Tuning a minibinder against a Flavobacteriaceae iron-sulfur subunit

The starting design is a helical minibinder of 94 residues that lays its second and third helices across strands and loops of its target, the ubiquinol-cytochrome c reductase iron-sulfur subunit from Flavobacteriaceae. All structures and effects on binding described here are computed predictions, not laboratory measurements.

Target sequence: MLRVSKGEFQQVKGEKQIERDFVVIQSHSMRYPIGIFKTQNSDYLASLMQCTHRGCELNIGGGIFNCPCHGSEFDPSGRVLEGLAEENLKSFEITADNENIYVHVS

Starting binder: DDFDDDFDFDDDDDNEYRRRIYRKFRRLYRESKDDEIFQAFKLAVRLYKRYRDDEDKFLRRLIRRLEIFIRYSRRLRKYYRRLLREVIRIYRSQ

Co-folded model of the target and the binder:
């Protein structure tokens, strides 16, 4: 179980505090990062950033997951949008308290 | 700077709707000062290139993509709504 501070969604730029829509978490125990989006209902969506086409590591840009290898794209819930991938990303259960979210990577 | 060079600006009628989309993205990028709008524009260009020969499909897929951005982006939703309205107007005029 990975513990992630909710403060990871906060970014300070000079005197301003800006809330991010997502964070990327890398654990030394995992081969791929986990992308975590915060939704408008303050729910969280966690997906493994491994492309389901051929296993390339994804990035996040323009509010979606992008595969640099063959152009697959996935929405914040991990559902396939475009490209050669035919399966959704691996998703993880999330629980939360007031200060942290917990990604159940089992 | 190189924002202007990502669409093909041929002198035909198809070029006009692409210029409208481009100008709207550029305006919203300048207003928001947020690089995620530029990243969204790059995705739109990629989508255009994928469906270059099918304007109807390109516009339908762009609309779907903007609906996803609106659903999942709390911070930039107002900008994506403005962009979606413009793309829908273009689509209906085609």
């Amino acid at each position: 179980m990975l513990r992630v501070s909710k403060g990871e969604f906060q970014q300070v730029k000079g005197e301003k505090q800006i809330e991010r829509d997502f964070v990327v978490i890398q654990s030394h125990s995992m081969r791929y990062p986990i992308g975590i989006f915060k939704t408008q209902n303050s729910d969280y969506l966690a997906s493994l950033m491994q492309c389901t086409h051929r296993g390339c590591e994804l990035n996040i840009g323009g509010g979606i997951f992008n595969c640099p290898c063959h152009g697959s794209e996935f929405d914040p819930s991990g559902r396939v949008l475009e490209g050669l991938a035919e399966e959704n990303l691996k998703s993880f259960e999330i629980t939360a308290d007031n200060e942290n979210i917990y990604v159940h990577v089992s | 700077d190189d924002f202007d060079d990502d669409f093909d600006f041929d002198d035909d009628d198809d070029n006009e709707y692409r210029r409208r989309i481009y100008r709207k993205f550029r305006r919203l990028y300048r207003e928001s000062k947020d690089d995620e709008i530029f990243q969204a524009f790059k995705l739109a260009v990629r989508l255009y290139k994928r469906y270059r020969d099918d304007e109807d499909k390109f516009l339908r897929r762009l609309i779907r993509r903007l609906e996803i951005f609106i659903r999942y982006s709390r911070r930039l939703r107002k900008y994506y709504r403005r962009l979606l309205r413009e793309v829908i107007r273009i689509y209906r005029s085609q």

Binder arginines at positions 46, 50, 61 and 65 face an acidic patch formed by the target's Glu73 and Glu82. Binder Leu43, Ile68 and Phe69 cover the surface around target Gly62, Ile64 and Leu81, while the loop after helix 3 reaches target Glu19, Asp21 and Gln40. Each step modifies the template, meaning the best design so far, and is judged against it.

Step 1 changes arginine 64 to glutamine, at a helix 3 position with no lasting target contact. Swapping it in is predicted to leave an about equally good binder. The glutamine only grazes target Leu81, suggesting a peripheral position where charge matters little. The template stays as it is.

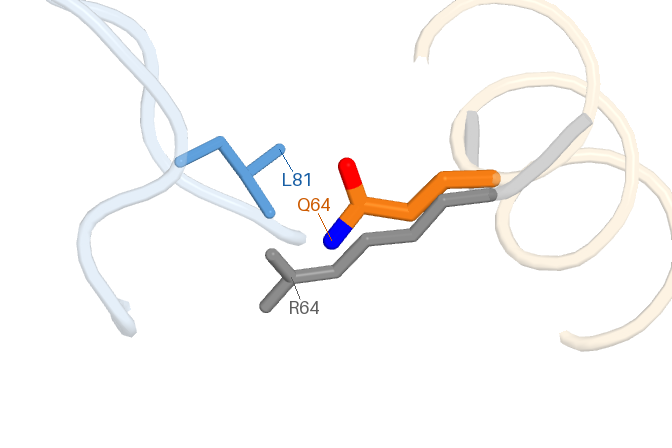
Arginine 64 to glutamine beside target Leu81, with the old side chain gray, the new one orange and target residues blue. Here and below, any dashes link polar atoms that lie close in one sampled model; only those that persist from model to model count as bonds in the text.

Step 2 pairs leucine 47 to phenylalanine with arginine 74 to histidine. The leucine, on helix 2, rests on target Glu82; the loop arginine forms a salt bridge with target Glu19 and lies against Thr39 and Gln40. Predicted affinity is sharply lowered. Both new rings only brush the target, and binder Arg65 loses its bridge to target Glu82. Histidine probably lacks the necessary reach and charge, though the phenylalanine may share the blame.

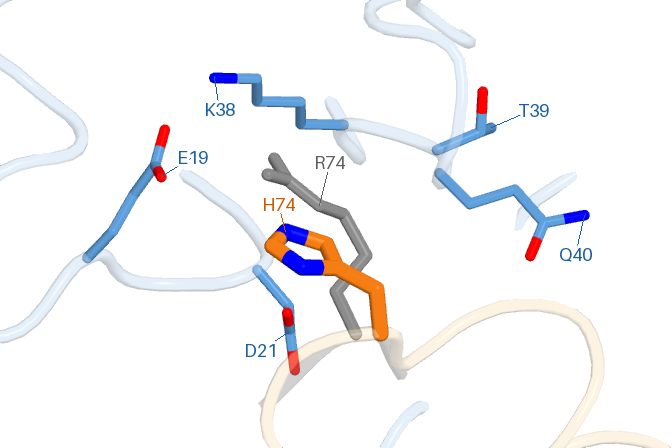
Arginine 74 to histidine, with target Glu19, Asp21, Lys38, Thr39 and Gln40.

Step 3 changes arginine 46 to asparagine and arginine 61 to glutamine. The first bonds to target Asn66 and Glu73 from helix 2, the second to Glu82 from helix 3. Following these substitutions, the binder is expected to bind more weakly. The asparagine has no stable partner and the glutamine skims target Glu82, so giving up both salt bridges is the likely cost.

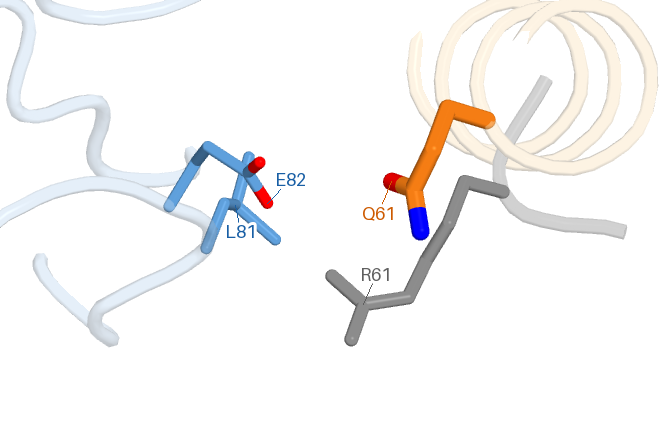
Arginine 61 to glutamine, with target Leu81 and Glu82.

Step 4 takes arginine 61 to lysine, opposite target Glu82, and serine 73 to asparagine, where the binder's loop hydrogen-bonds to target Asp21. The change seems to hurt predicted binding. Lysine keeps the salt bridge, whereas asparagine sits against the aspartate without the hydrogen bond, making the loop substitution the likelier cause.

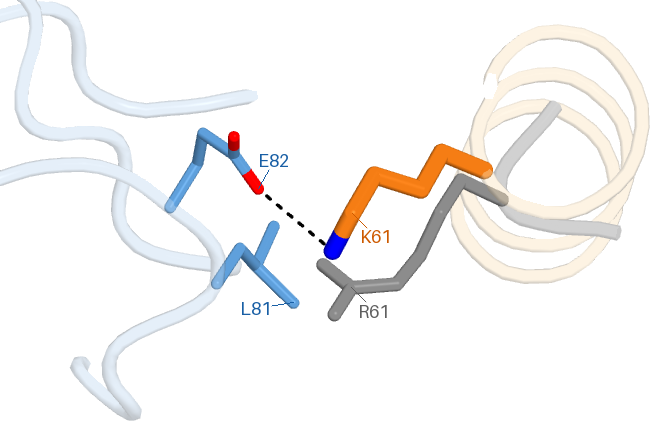
Arginine 61 to lysine, with target Leu81 and Glu82.

Step 5 changes arginine 65 to glutamate and phenylalanine 69 to leucine, both on helix 3. The arginine bridges target Glu73 and Glu82, and the ring covers target Gly62 and Ile64. Swapping these in is predicted to leave a far weaker binder, with no reliable placement on the target. A negative charge between two glutamates is plausibly repelled, although the leucine's effect cannot be separated out.

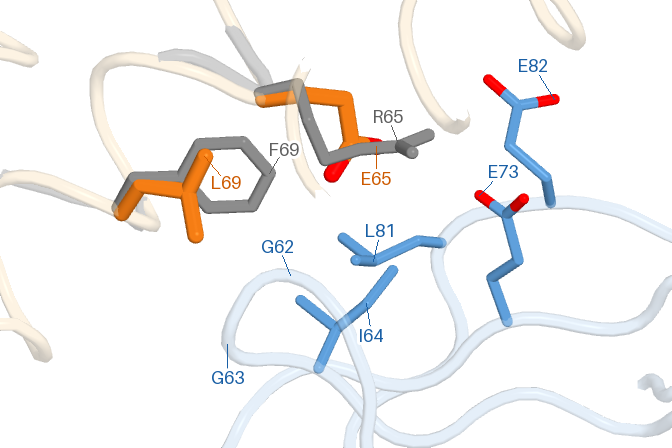
Arginine 65 to glutamate and phenylalanine 69 to leucine, overlaid on the template's pose near target Gly62, Ile64, Glu73 and Glu82.

For step 6, consider glutamine 39 to histidine with isoleucine 68 to tryptophan. The glutamine, on helix 2, touches target Gly61, and the isoleucine, on helix 3, meets target Asp75 and Leu81. Computed affinity drops steeply, and the binder's position becomes uncertain. Tryptophan may simply be too bulky for the space that isoleucine fills.

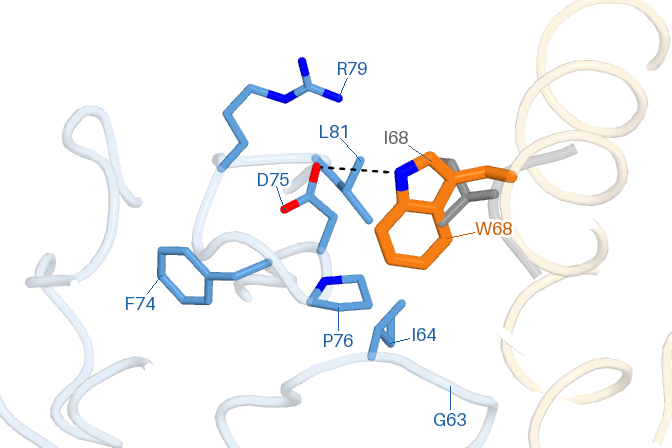
Isoleucine 68 to tryptophan, with target Ile64, Asp75, Pro76 and Leu81.

Step 7 turns arginine 50 to tyrosine and arginine 65 to tyrosine. Both pair with target Glu82, and the first also hydrogen-bonds to the backbone of target Gly71. Afterward, the binder is predicted to bind much more weakly, and no dependable complex emerges. Tyrosine can donate a hydrogen bond, but it lacks the positive charge that this patch appears to favor.

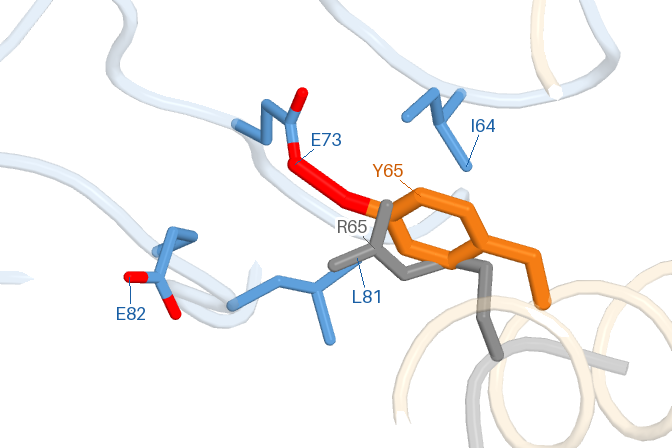
Arginine 65 to tyrosine, with target Ile64, Glu73, Leu81 and Glu82.

Step 8 combines leucine 47 to lysine, against target Glu82, with arginine 71 to leucine. That helix 3 arginine bonds through its backbone to target Gln40 and lies near the like-charged target Arg79. The change seems to hurt badly in the prediction, leaving the binding arrangement unresolved. Charge alone would argue for both substitutions, so the contacts do not explain the loss.

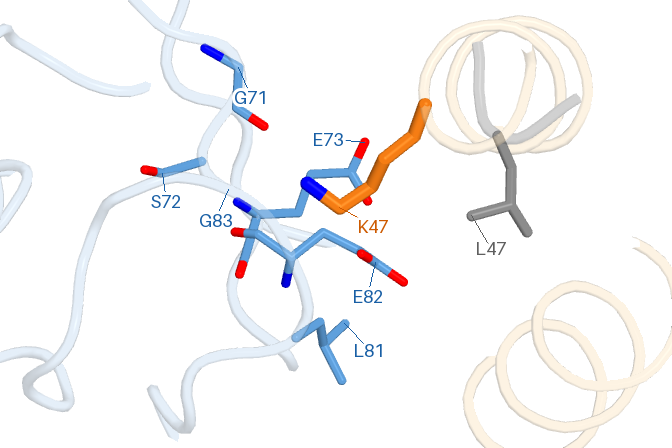
Leucine 47 to lysine, overlaid on the template's pose near target Glu73, Leu81 and Glu82.

Step 9 changes glutamine 39 to lysine and leucine 43 to methionine on helix 2. The glutamine meets target Gly61, and the leucine meets target Gly62 and Ile64. Swapping them in is expected to leave a weaker binder. Lysine preserves the glycine contact, but methionine hardly reaches the isoleucine, hinting that branched leucine fits better.

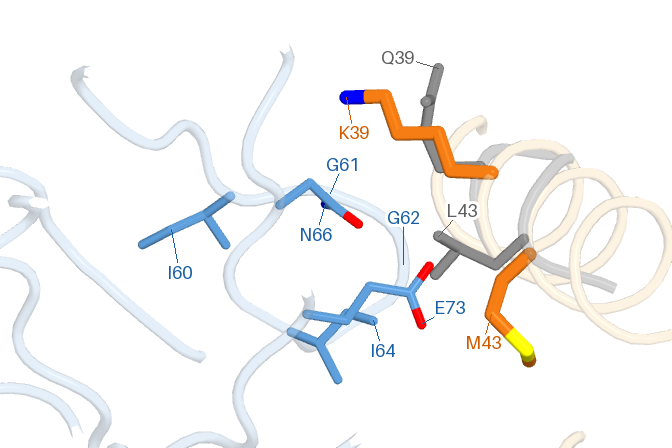
Leucine 43 to methionine and glutamine 39 to lysine, with target Gly61, Gly62, Ile64 and Asn66.

In step 10, consider arginine 46 to glutamine alone, replacing the side chain that bonds to target Asn66 and Glu73. Predicted affinity is neither clearly raised nor lowered, and the template is kept. Glutamine has only a glancing contact with the glutamate, so this salt bridge looks dispensable, perhaps because binder Arg65 engages the same residue.

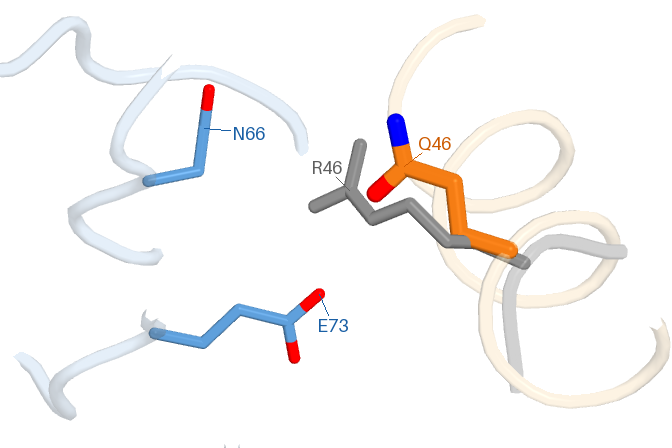
Arginine 46 to glutamine, with target Asn66 and Glu73.

Step 11 repeats arginine 46 to glutamine and adds serine 73 to proline, at the loop's hydrogen bond to target Asp21. Following this pair, modelled binding is far weaker, with no well-defined docking. Since the glutamine is tolerated alone, the proline is implicated. It removes a hydroxyl and restricts the backbone, either of which could unsettle the loop.

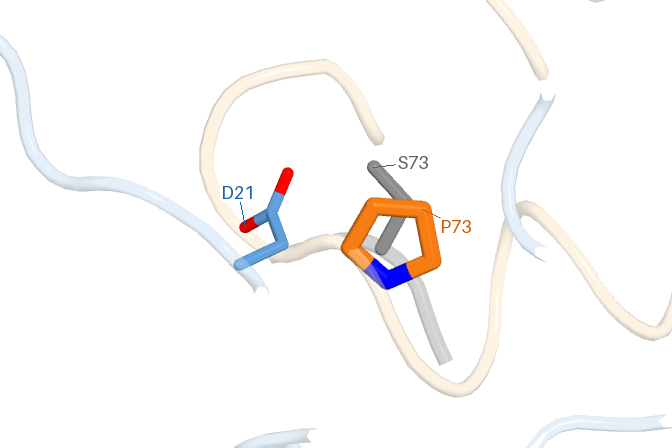
Serine 73 to proline, with target Asp21.

Step 12 changes isoleucine 68 to valine and phenylalanine 69 to arginine. The isoleucine lies on target Asp75 and Leu81, the phenylalanine on target Gly62 and Ile64. The change seems to help predicted binding, and both substitutions enter the template. Valine keeps the leucine contact, while arginine hydrogen-bonds to the glycine's backbone. Glycine leaves its backbone accessible, which may suit a long hydrogen-bond donor, but neither substitution is tested alone.

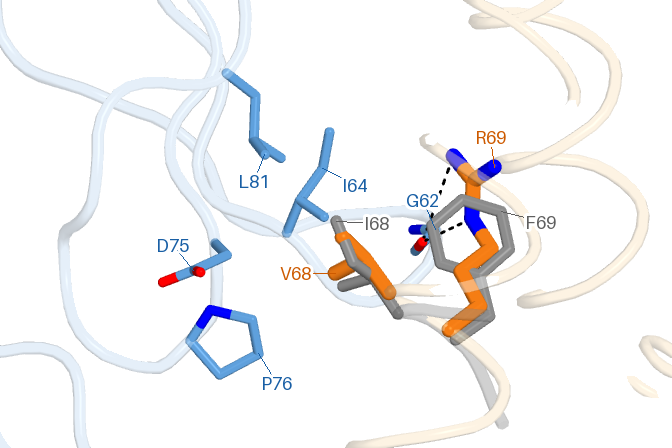
Isoleucine 68 to valine and phenylalanine 69 to arginine, with target Gly62, Ile64, Asp75 and Leu81.

Step 13 joins leucine 43 to methionine with arginine 64 to alanine. The leucine now rests on target Ile64 and Asn66, and the arginine just brushes target Leu81. Swapping these in is predicted to leave a much weaker binder. Methionine gives up the leucine's packing, alanine makes no lasting contact, and binder Arg46 loses its salt bridge. Suspicion again falls on methionine, though alanine could contribute.

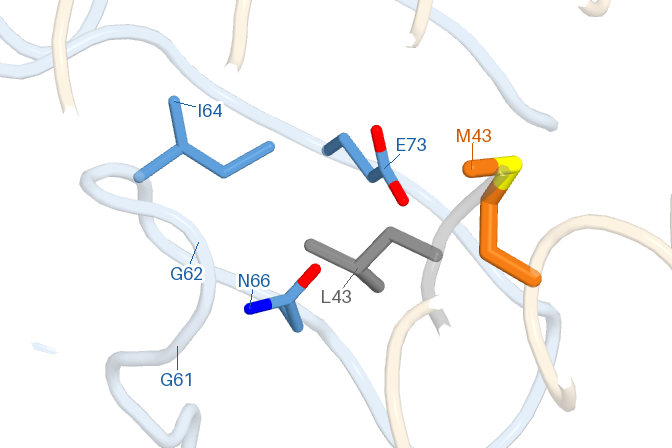
Leucine 43 to methionine, with target Ile64, Asn66 and Glu73.

For step 14, consider phenylalanine 25 to tyrosine, on helix 1 and away from the target. Computed affinity is raised, and the substitution is carried forward. The tyrosine also stays clear of the target, although binder Arg46 gains a hydrogen bond to the backbone of target Cys67. No direct contact explains the gain; a subtle shift in the helical bundle is one possibility.

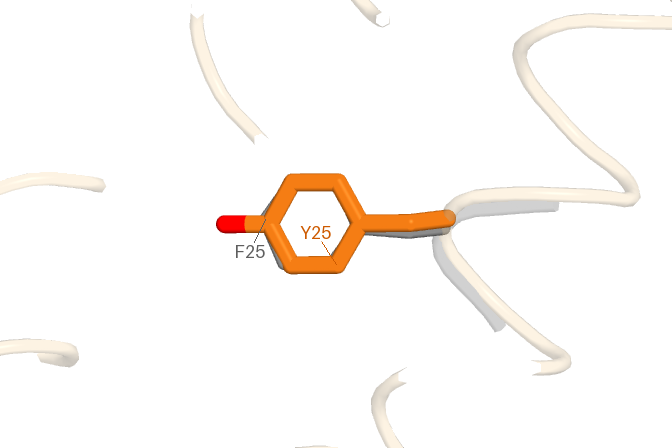
Phenylalanine 25 to tyrosine, with no target residue near enough to draw.

Step 15 changes phenylalanine 38 to valine, a helix 2 position off the interface, and arginine 61 to lysine, at the bridge to target Glu82. Following these substitutions, the binder is predicted to bind more strongly, and it becomes the template. Lysine retains the bridge, while binder Gln39 replaces binder Glu36 in hydrogen-bonding to the target's Gly62 backbone. Credit cannot be divided, but lysine appears acceptable here, which supports blaming the asparagine in step 4.

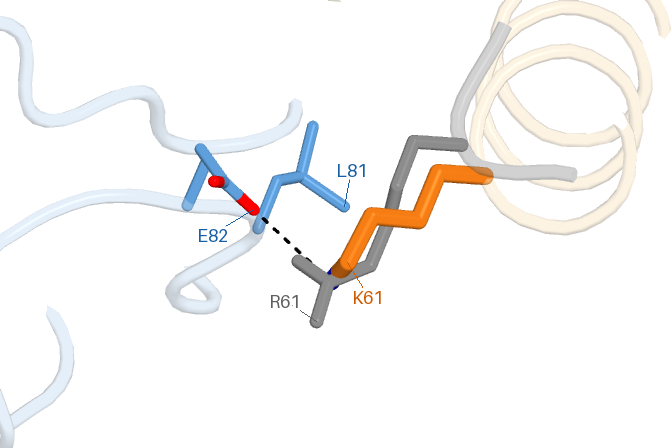
Arginine 61 to lysine, beside target Leu81 and Glu82.

Step 16 takes isoleucine 70 to asparagine and arginine 74 to aspartate. The isoleucine's backbone bonds to target Gln40 from helix 3, and the arginine now bridges both target Glu19 and Asp21. The change seems to hurt modelled binding severely, and the binder cannot be placed with confidence. A short acid facing two other acids is the likely problem.

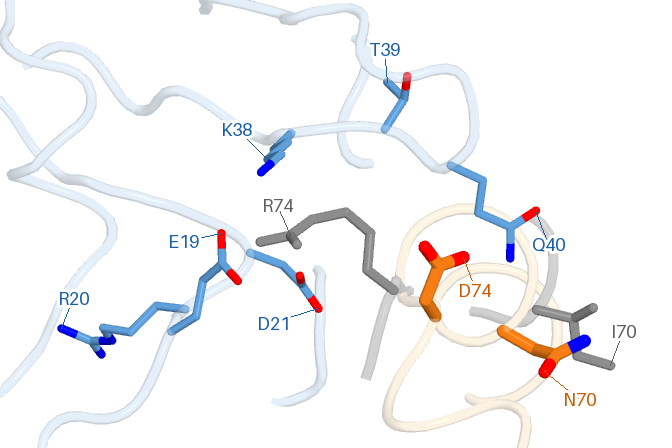
Arginine 74 to aspartate and isoleucine 70 to asparagine, with target Glu19, Asp21, Lys38 and Gln40.

Step 17 changes alanine 40 to phenylalanine and arginine 46 to histidine on helix 2. The alanine grazes target Gly62, and the arginine pairs with target Glu73. Swapping these in is expected to leave a far weaker binder. It docks differently, with histidine against target His70 and phenylalanine lacking a steady partner. As the arginine was replaceable earlier, crowding by the phenylalanine may be what displaces it.

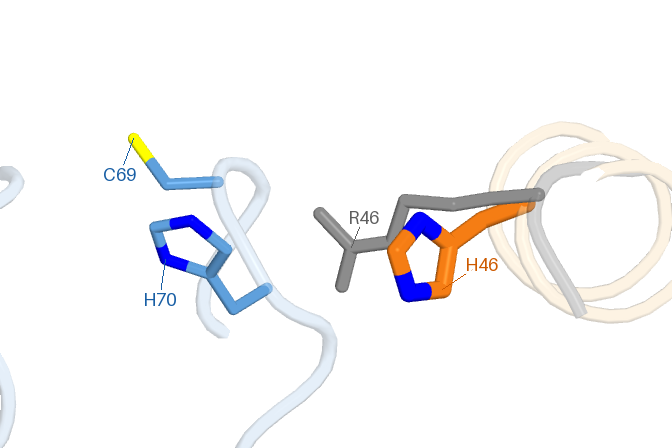
Arginine 46 to histidine near target Cys69 and His70, with the template overlaid on the variant's pose.

In step 18, consider glutamate 36 to glutamine with alanine 40 to isoleucine. Both helix 2 positions adjoin target Gly62, and the glutamate also touches target Gly63 and sits near the like-charged Asp21. Predicted affinity is greatly lowered, with no trustworthy binding geometry. Any relief from charge repulsion may be outweighed by extra bulk against the target's glycine loop.

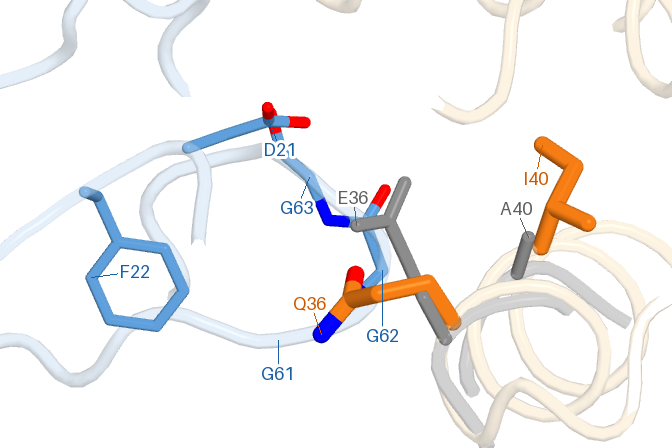
Glutamate 36 to glutamine and alanine 40 to isoleucine, overlaid on the template's pose near target Asp21, Gly62 and Gly63.

Step 19 changes tyrosine 72 to methionine and arginine 74 to isoleucine. The tyrosine ends helix 3 against target Leu45, Asp75 and Pro76, while the arginine holds target Glu19 and Asp21. Following these substitutions, computed binding is much weaker and no convincing complex forms. Losing the ring's broad surface, the salt bridges, or both could account for it.

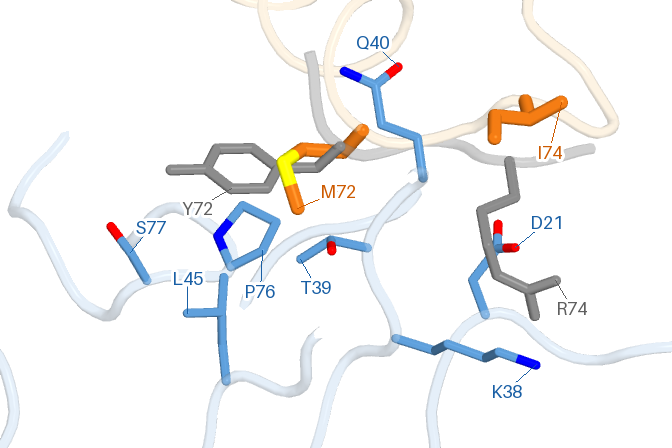
Arginine 74 to isoleucine and tyrosine 72 to methionine, with target Asp21, Gln40, Leu45 and Pro76.

The best design overall is the template from step 15, predicted to bind far better than the start. It carries phenylalanine 25 to tyrosine, phenylalanine 38 to valine, arginine 61 to lysine, isoleucine 68 to valine and phenylalanine 69 to arginine.

Final binder: DDFDDDFDFDDDDDNEYRRRIYRKYRRLYRESKDDEIVQAFKLAVRLYKRYRDDEDKFLRKLIRRLEVRIRYSRRLRKYYRRLLREVIRIYRSQ

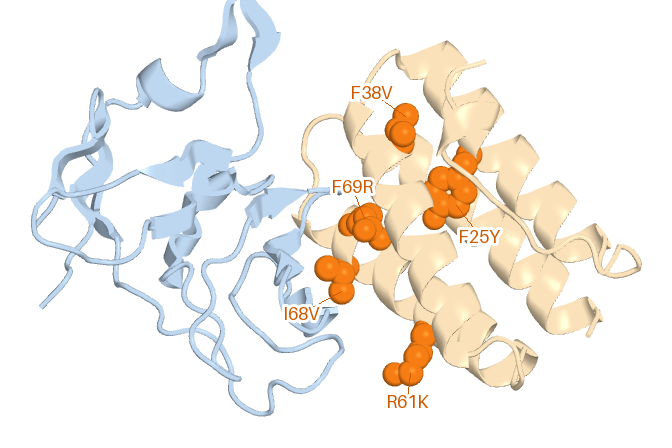
The final complex, with the target pale blue, the binder pale orange and side chains that differ from the start as orange spheres.

The predictions favor a binder that brings positive charge to two acidic regions. Binder Arg50, Arg65 and a lysine or arginine at 61 serve the patch at target Glu73 and Glu82, where binder Arg46 looks less essential. Binder Arg74 serves target Glu19 and Asp21, from a loop that does best with serine at 73. Every variant lacking arginine at 65 or 74 fares far worse, though each also carries a second substitution.

Between these regions, the favored binder has leucine at 43 against target Ile64, a modest hydrophobic side chain at 68 against target Leu81, and tyrosine at 72 against target Leu45 and Pro76. The target's glycine loop appears to suit hydrogen-bond donors at binder positions 39 and 69, with a small residue at 40. Away from the interface, tyrosine is preferred to phenylalanine at 25. Judging from paired substitutions, the predictions discourage acids facing either acidic region, bulk at 40 or 68, methionine at 43 and proline at 73.